A nanobody against bacterial holo-[acyl-carrier-protein] synthase

The target is bacterial holo-[acyl-carrier-protein] synthase, and the binder is a nanobody of 112 residues. Every structure here is a computed model, and every statement about binding is a prediction drawn from such models, with nothing measured.

Target sequence: MAVVALGMDLTRIDRLQATMDRRGQRFLDRIFTAGEQAYCERRAARRATHYAGRFAVKEAVMKVLGTGWRRGVRWVDIEVTREPGQAPQVSLHGRCAEIAAERGIARIHITITHDDPLAAAVAVGESA

Starting design: EVQLVESGGGLVQAGGSLRLSCVASGITIKHDVLAWYRQPPGNERDWVATIDGERTRYADSVKGRFTVSRDNAKNTLYLQMNSLEPEDTATYYCWDVTKQIWGQGTLVTVSS

Residues are numbered sequentially along each chain, without an antibody numbering scheme. The starting design sits across a target helix and its neighboring strands and loops. From CDR2, binder R55 and R57 form salt bridges with target E98 and E102 on the helix. Binder V33, W95 and V97 cover a patch around target A97 and A101, while CDR3 residues T98 and Q100 hydrogen-bond to the target backbone. Framework residues Y37, R45, W47 and W102 also make contact. All mutations are in the binder, and each candidate is made from the running best, initially this design.

Problem: Binder T50 in CDR2 grazes target A101. Binder Q100 hydrogen-bonds to the backbone of target V90 and I108 and lies against R107. Which binds more strongly, the T50N, Q100Y candidate or the running best?

Solution: The running best is predicted to bind more strongly. N50 gains a hydrogen bond to target E102. Y100 keeps the bond to target V90 and rests on A106 and R107, but gives up the I108 bond. Binder T98 also loses its backbone-to-backbone bond with target L92, so the losses may outweigh the gains.

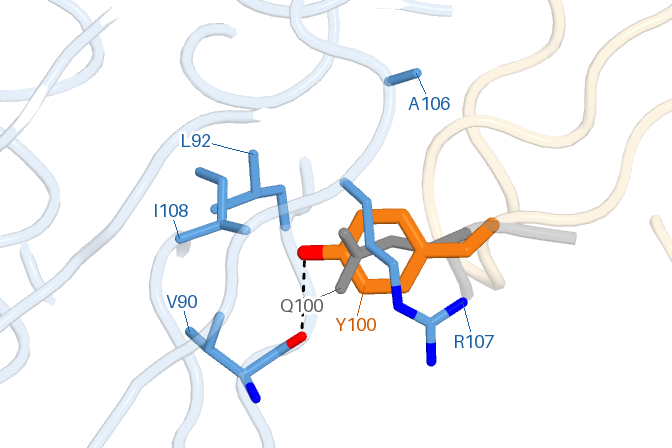
Q100Y near target V90, A106, R107 and I108, with the old side chain gray, the new one orange and target residues blue. In every panel, a dashed line is a polar contact in that particular model; the text goes by what most predictions agree on, which may be fewer bonds.

Problem: Binder R57 pairs with target E102, though it also lies near positive R95. Binder T98 hydrogen-bonds to the backbone of target L92 and contacts L92 and H93. Do R57E and T98G improve complementarity?

Solution: No, predicted binding is far worse, and the model finds no reliable placement. Glutamate would probably repel target E102, while glycine may make CDR3 too flexible.

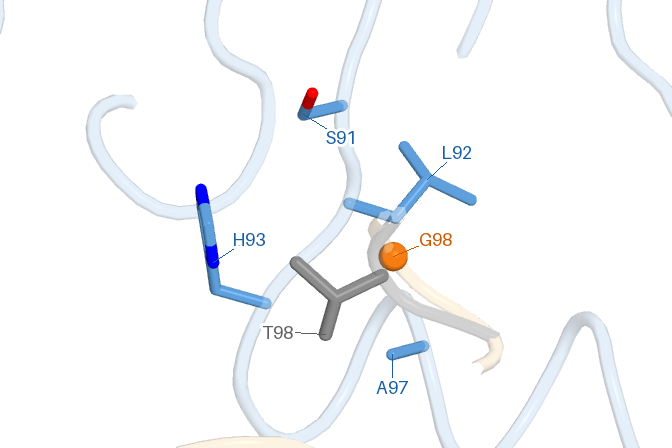
T98G beside target S91, L92, H93 and A97.

Problem: Binder D32 in CDR1 only brushes target H93, and binder T98 sits against L92 and H93. What is the verdict on D32S with T98Y?

Solution: Strongly detrimental, by prediction, with no trustworthy pose. A tyrosine ring may be too large so close to the target backbone, though D32S could contribute.

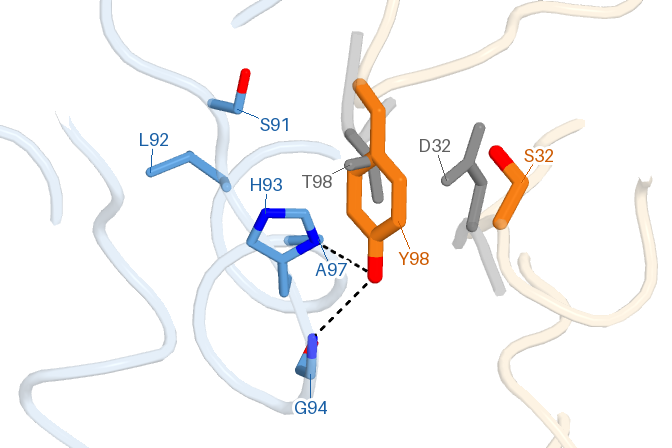
T98Y and D32S near target L92, H93 and G94.

Problem: Binder D52 touches target E98 despite their shared negative charge, and binder R57 bridges to target E102. Is the D52Y, R57Y candidate worth pursuing?

Solution: No, it is expected to bind far worse, and its position is uncertain. Removing the repulsion at 52 presumably cannot make up for a lost salt bridge and the added bulk of the rings.

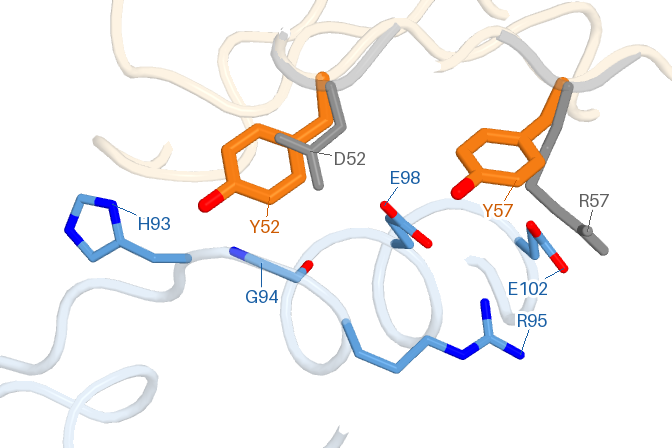
R57Y and D52Y near target R95, E98 and E102, with the candidate overlaid on the earlier pose.

Problem: Binder V97 rests on target A97 and A101, and binder Q100 bonds to the backbone of target V90 and I108. Are V97T and Q100F worth making?

Solution: Probably not, as binding is predicted to fall. T97 bonds to the backbone of target A97 and still touches A101. F100 lies against target L92, A106, R107 and I108, but its side chain cannot form hydrogen bonds. Losing the polar links to the strands is a plausible cost, as is making position 97 more polar.

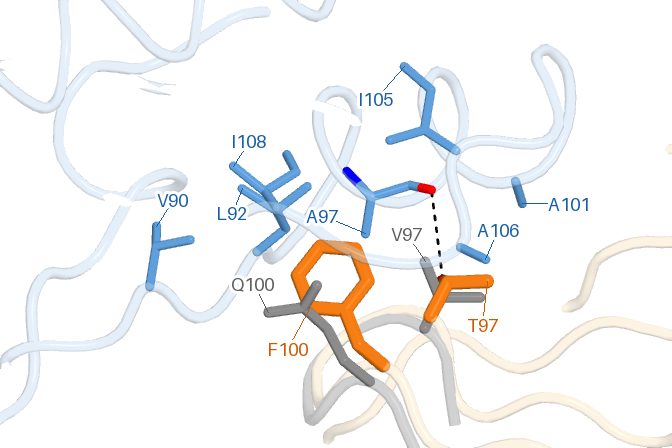
Q100F and V97T among target V90, L92, A97, A101 and I108.

Problem: Binder V33 in CDR1 lies against target A97 and E98, and binder R57 pairs with target E102. How does V33S with R57Y rank against the running best?

Solution: The running best is predicted to be far stronger, and the candidate has no dependable pose. The likely costs are less nonpolar cover on the helix and a missing salt bridge.

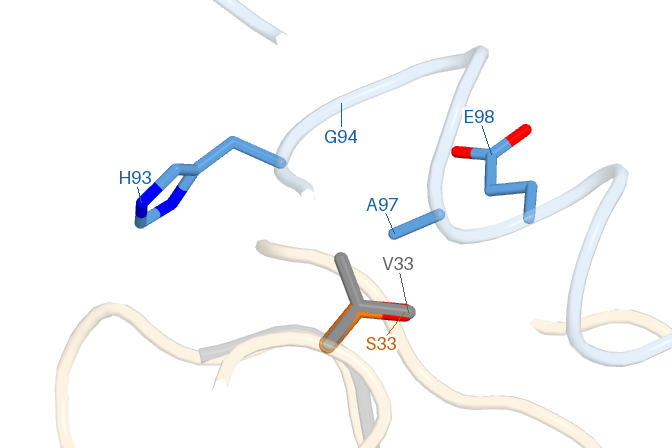
V33S near target A97 and E98, with the candidate overlaid on the earlier pose.

Problem: Binder R55 forms a salt bridge with target E98, and binder T98 bonds to the backbone of target L92. Do R55M and T98I improve the fit?

Solution: No, modeled binding worsens greatly, and no convincing complex emerges. Methionine has no charge to offer target E98, and isoleucine may crowd the backbone around L92.

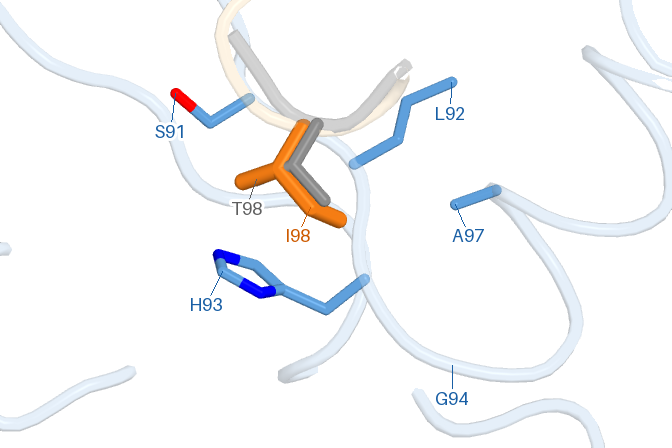
T98I near target S91, L92 and H93, with the candidate overlaid on the earlier pose.

Problem: Binder D52 presses a negative charge against target E98, while binder T98 contacts target L92 and H93. What is the verdict on D52S with T98P?

Solution: The prediction is detrimental. S52 hydrogen-bonds to target E98, but P98 only skims target S91, L92 and H93. Binder V97 also loses target A101, and binder Q100 its bond to I108. Proline lacks a backbone NH and restricts the chain, which may unsettle CDR3.

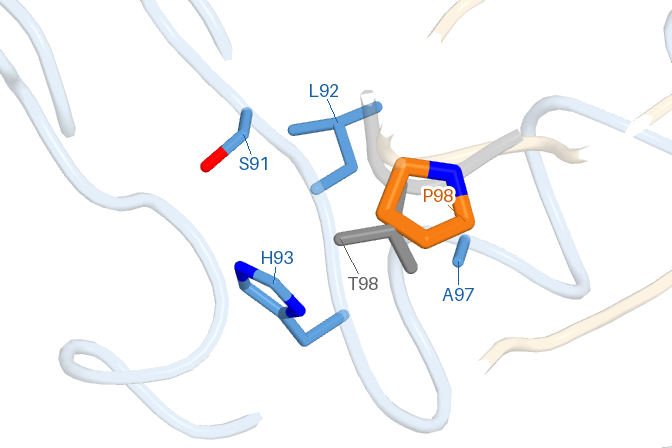
T98P beside target S91, L92 and H93.

Problem: Binder R55 pairs with target E98, and binder T98 bonds to target L92. Is the R55K, T98V candidate worth pursuing?

Solution: No, predicted binding is far weaker, with no reliable placement. Both changes look mild, but lysine has less reach than arginine, and valine keeps threonine's branched shape without its hydroxyl. Either difference could matter.

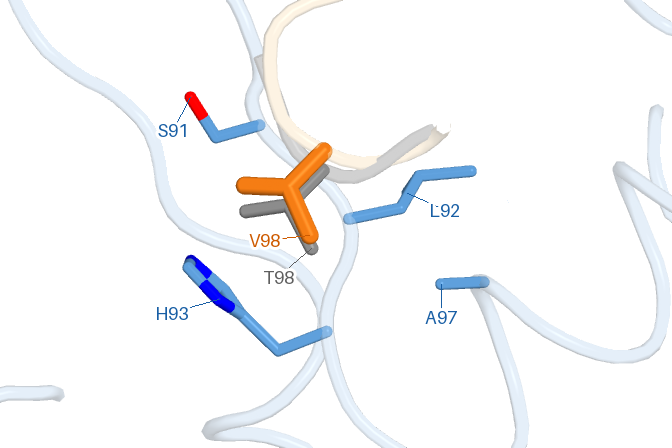
T98V beside target S91, L92 and H93.

Problem: Binder D52 touches the like-charged target E98, and binder T98 both bonds to target L92 and rests on L92 and H93. Is D52S with T98S worth a try?

Solution: Probably not, since a fall in binding is predicted. S52 bonds to target E98, and S98 keeps the hydrogen bonds to target L92 but no longer nestles against L92 and H93. That lost contact may contribute, though the contacts give no full explanation.

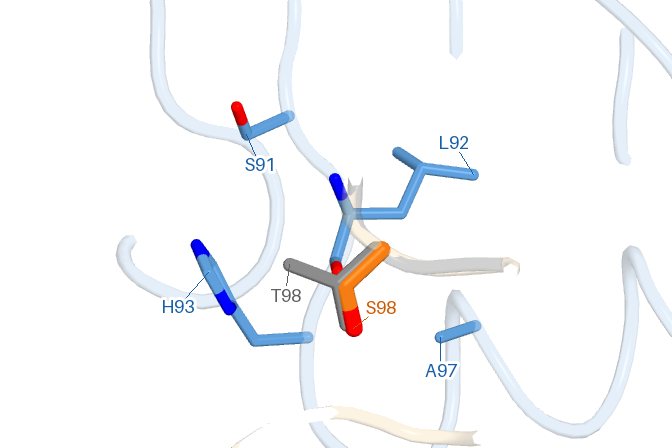
T98S beside target S91, L92 and H93.

Problem: Binder T98 bonds to the backbone of target L92, and binder Q100 to that of V90 and I108. Which binds more strongly, the T98A, Q100Y candidate or the running best?

Solution: The candidate is predicted to be stronger and becomes the running best. The backbone of A98 bonds to target S91, while Y100 bonds to target V90 and lies on A106 and R107. Binder V33 gains contact with target G94, and binder Y37 and W47 with A101. Binder D52, R57 and V97 ease away from target E98, E102 and A101, respectively. Q100Y fared worse alongside T50N, so alanine may let the binder settle in a way that suits the ring.

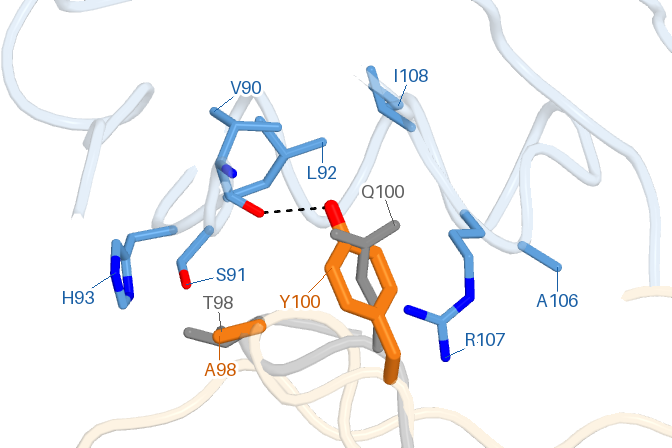
Q100Y and T98A near target V90, S91, L92, A106 and R107.

Problem: Binder T50 lightly touches target E98 and A101, and binder E54 has no consistent target contact. Do T50N and E54R improve complementarity?

Solution: Yes, predicted binding improves, and both are carried forward. N50 hydrogen-bonds to target E102, and binder R57 rests against E102 again. R54 stays out of steady contact, though its positive charge may suit the acidic helix from a distance. Neither mutation can claim the gain alone.

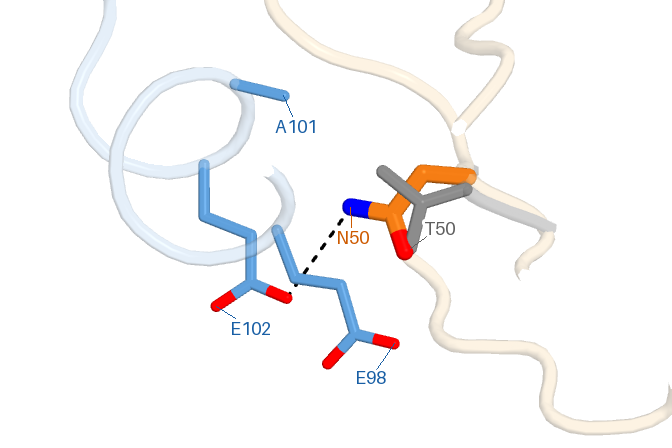
T50N near target E98, A101 and E102.

Problem: Binder V33 covers target G94, A97 and E98, and the backbone of binder A98 bonds to target S91. What is the verdict on V33S with A98G?

Solution: Highly detrimental in the prediction, which yields no credible pose. Both mutations strip away nonpolar surface, and glycine may also loosen CDR3.

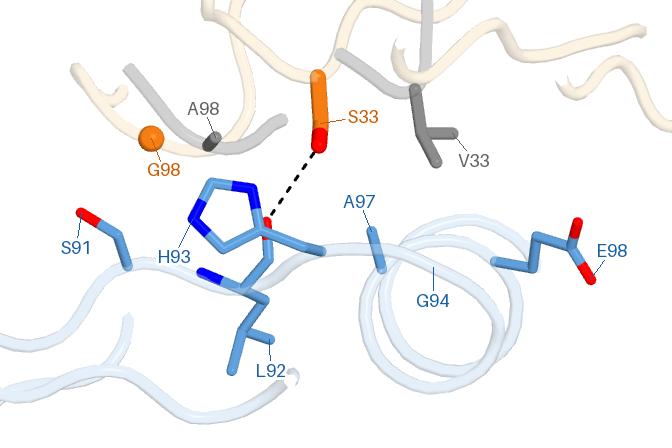
V33S and A98G near target S91, G94, A97 and E98.

Problem: Binder D52 lies near the like charge of target E98, with which binder R55 forms a salt bridge. Is the D52S, R55T candidate worth pursuing?

Solution: No, it is expected to bind worse. S52 touches and hydrogen-bonds to target E98, but T55 makes no lasting contact. The new bond apparently does not repay the lost salt bridge.

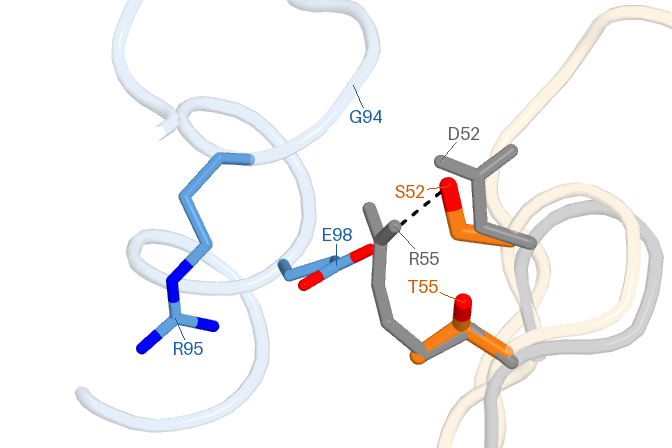
D52S and R55T near target R95 and E98.

Problem: Binder R55 pairs with target E98, and binder Y100 bonds to target V90 while resting on A106 and R107. Are R55S and Y100R worth making?

Solution: Probably not, as a large drop in binding is predicted and the pose is unresolved. Serine cannot form the salt bridge, and R100 would likely put a positive charge beside target R107.

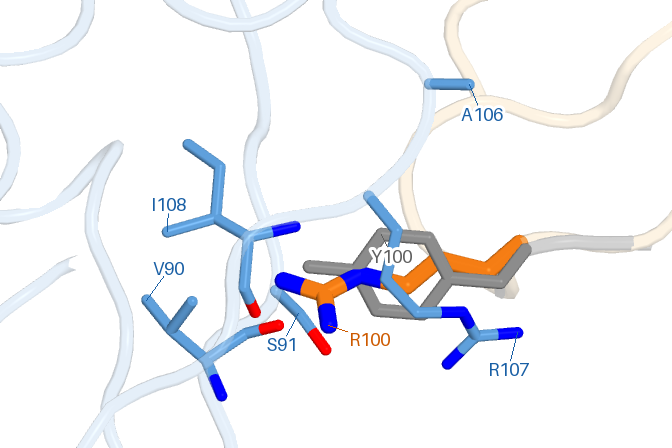
Y100R near target V90, A106 and R107, with the candidate overlaid on the earlier pose.

Problem: Binder D52 sits close to negative target E98, and binder G53 has no regular target contact. How does D52S with G53E rank against the running best?

Solution: The candidate appears stronger in the prediction and becomes the running best. S52 touches and hydrogen-bonds to target E98, while E53 makes no steady contact. Binder W102 gains contact with target A106, though binder R55 now lies near positive target R95. Replacing repulsion with a hydrogen bond plausibly helps here because, unlike in earlier D52S candidates, positions 55 and 98 are left undisturbed. G53E may share the credit.

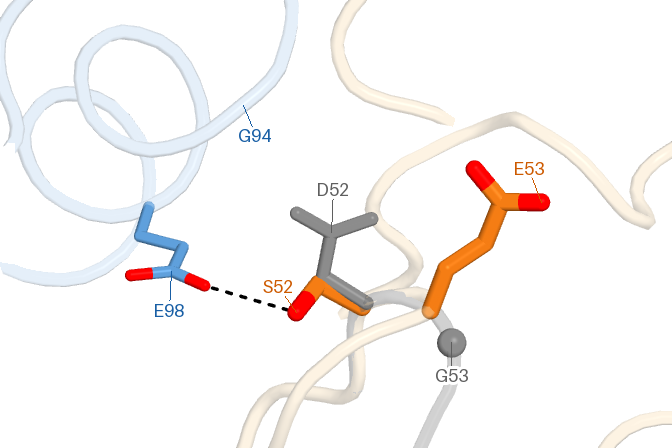
D52S and G53E near target G94 and E98.

Problem: Binder V97 rests on target A97, and binder A98 bonds through its backbone to target S91. Do V97G and A98G improve the fit?

Solution: No, predicted binding is much worse, and the binder cannot be placed with confidence. Adjacent glycines probably leave CDR3 too floppy, with little to set against the helix.

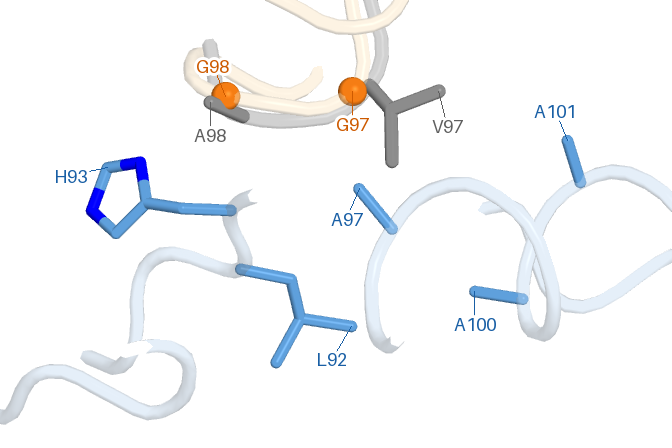
A98G and V97G near target L92, H93, A97 and A101.

Problem: Binder H31 in CDR1 has no stable target contact, and binder A98 bonds to target S91. What is the verdict on H31N with A98T?

Solution: It is predicted to be detrimental, so the running best stays. N31 makes no steady contact. T98 bonds to the backbone of target L92 and touches L92 and H93, but the S91 bond goes. Binder V33 gains target G94, while binder W102 loses A106. This fits the idea that Y100 works better with alanine at 98, although H31N may play a part.

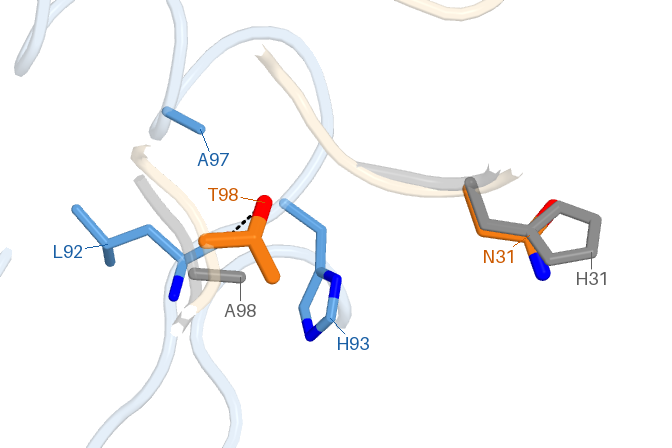
A98T and H31N near target L92, H93 and A97.

The best design overall carries T50N, D52S, G53E, E54R, T98A and Q100Y. It is predicted to bind far better than the start, and its modeled interface is confident.

Final design: EVQLVESGGGLVQAGGSLRLSCVASGITIKHDVLAWYRQPPGNERDWVANISERRTRYADSVKGRFTVSRDNAKNTLYLQMNSLEPEDTATYYCWDVAKYIWGQGTLVTVSS

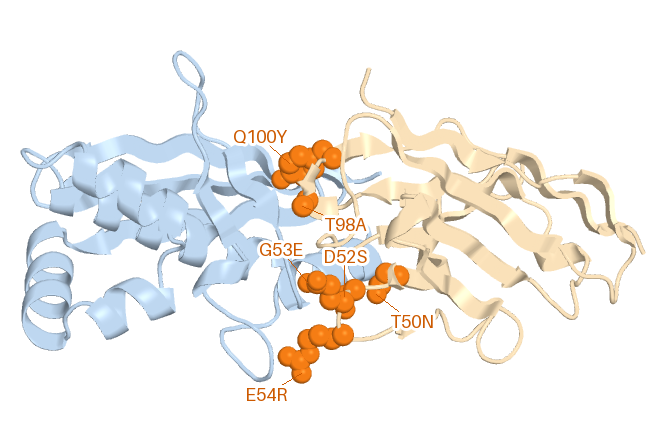
The final complex, with the target pale blue, the binder pale orange and side chains that differ from the start as orange spheres.

Because mutations came in pairs, single-position preferences remain inferences. Facing the helix's E98 and E102, the predictions favor arginines at binder 55 and 57, supported by neutral hydrogen-bonding side chains, S52 and N50. They favor keeping binder V33, V97, W47 and W95 over the patch around target A97 and A101. The rest of the framework contact, never varied, has binder Y37 bonding to the backbone of target A101 and G104, R45 on A128, and W102 on A106 and A128.

Along the target strands, the predictions favor a small alanine at binder 98, bonding through its backbone to target S91, together with a tyrosine at 100 that bonds to target V90 and covers A106 and R107. Binder E53 and R54 come with predicted gains but have no clear contact role. The predictions argue against replacing R55 or R57, shrinking V33 or V97, putting glycine, proline or larger nonpolar or aromatic side chains at 98, and placing like charges against target E98, E102 or R107.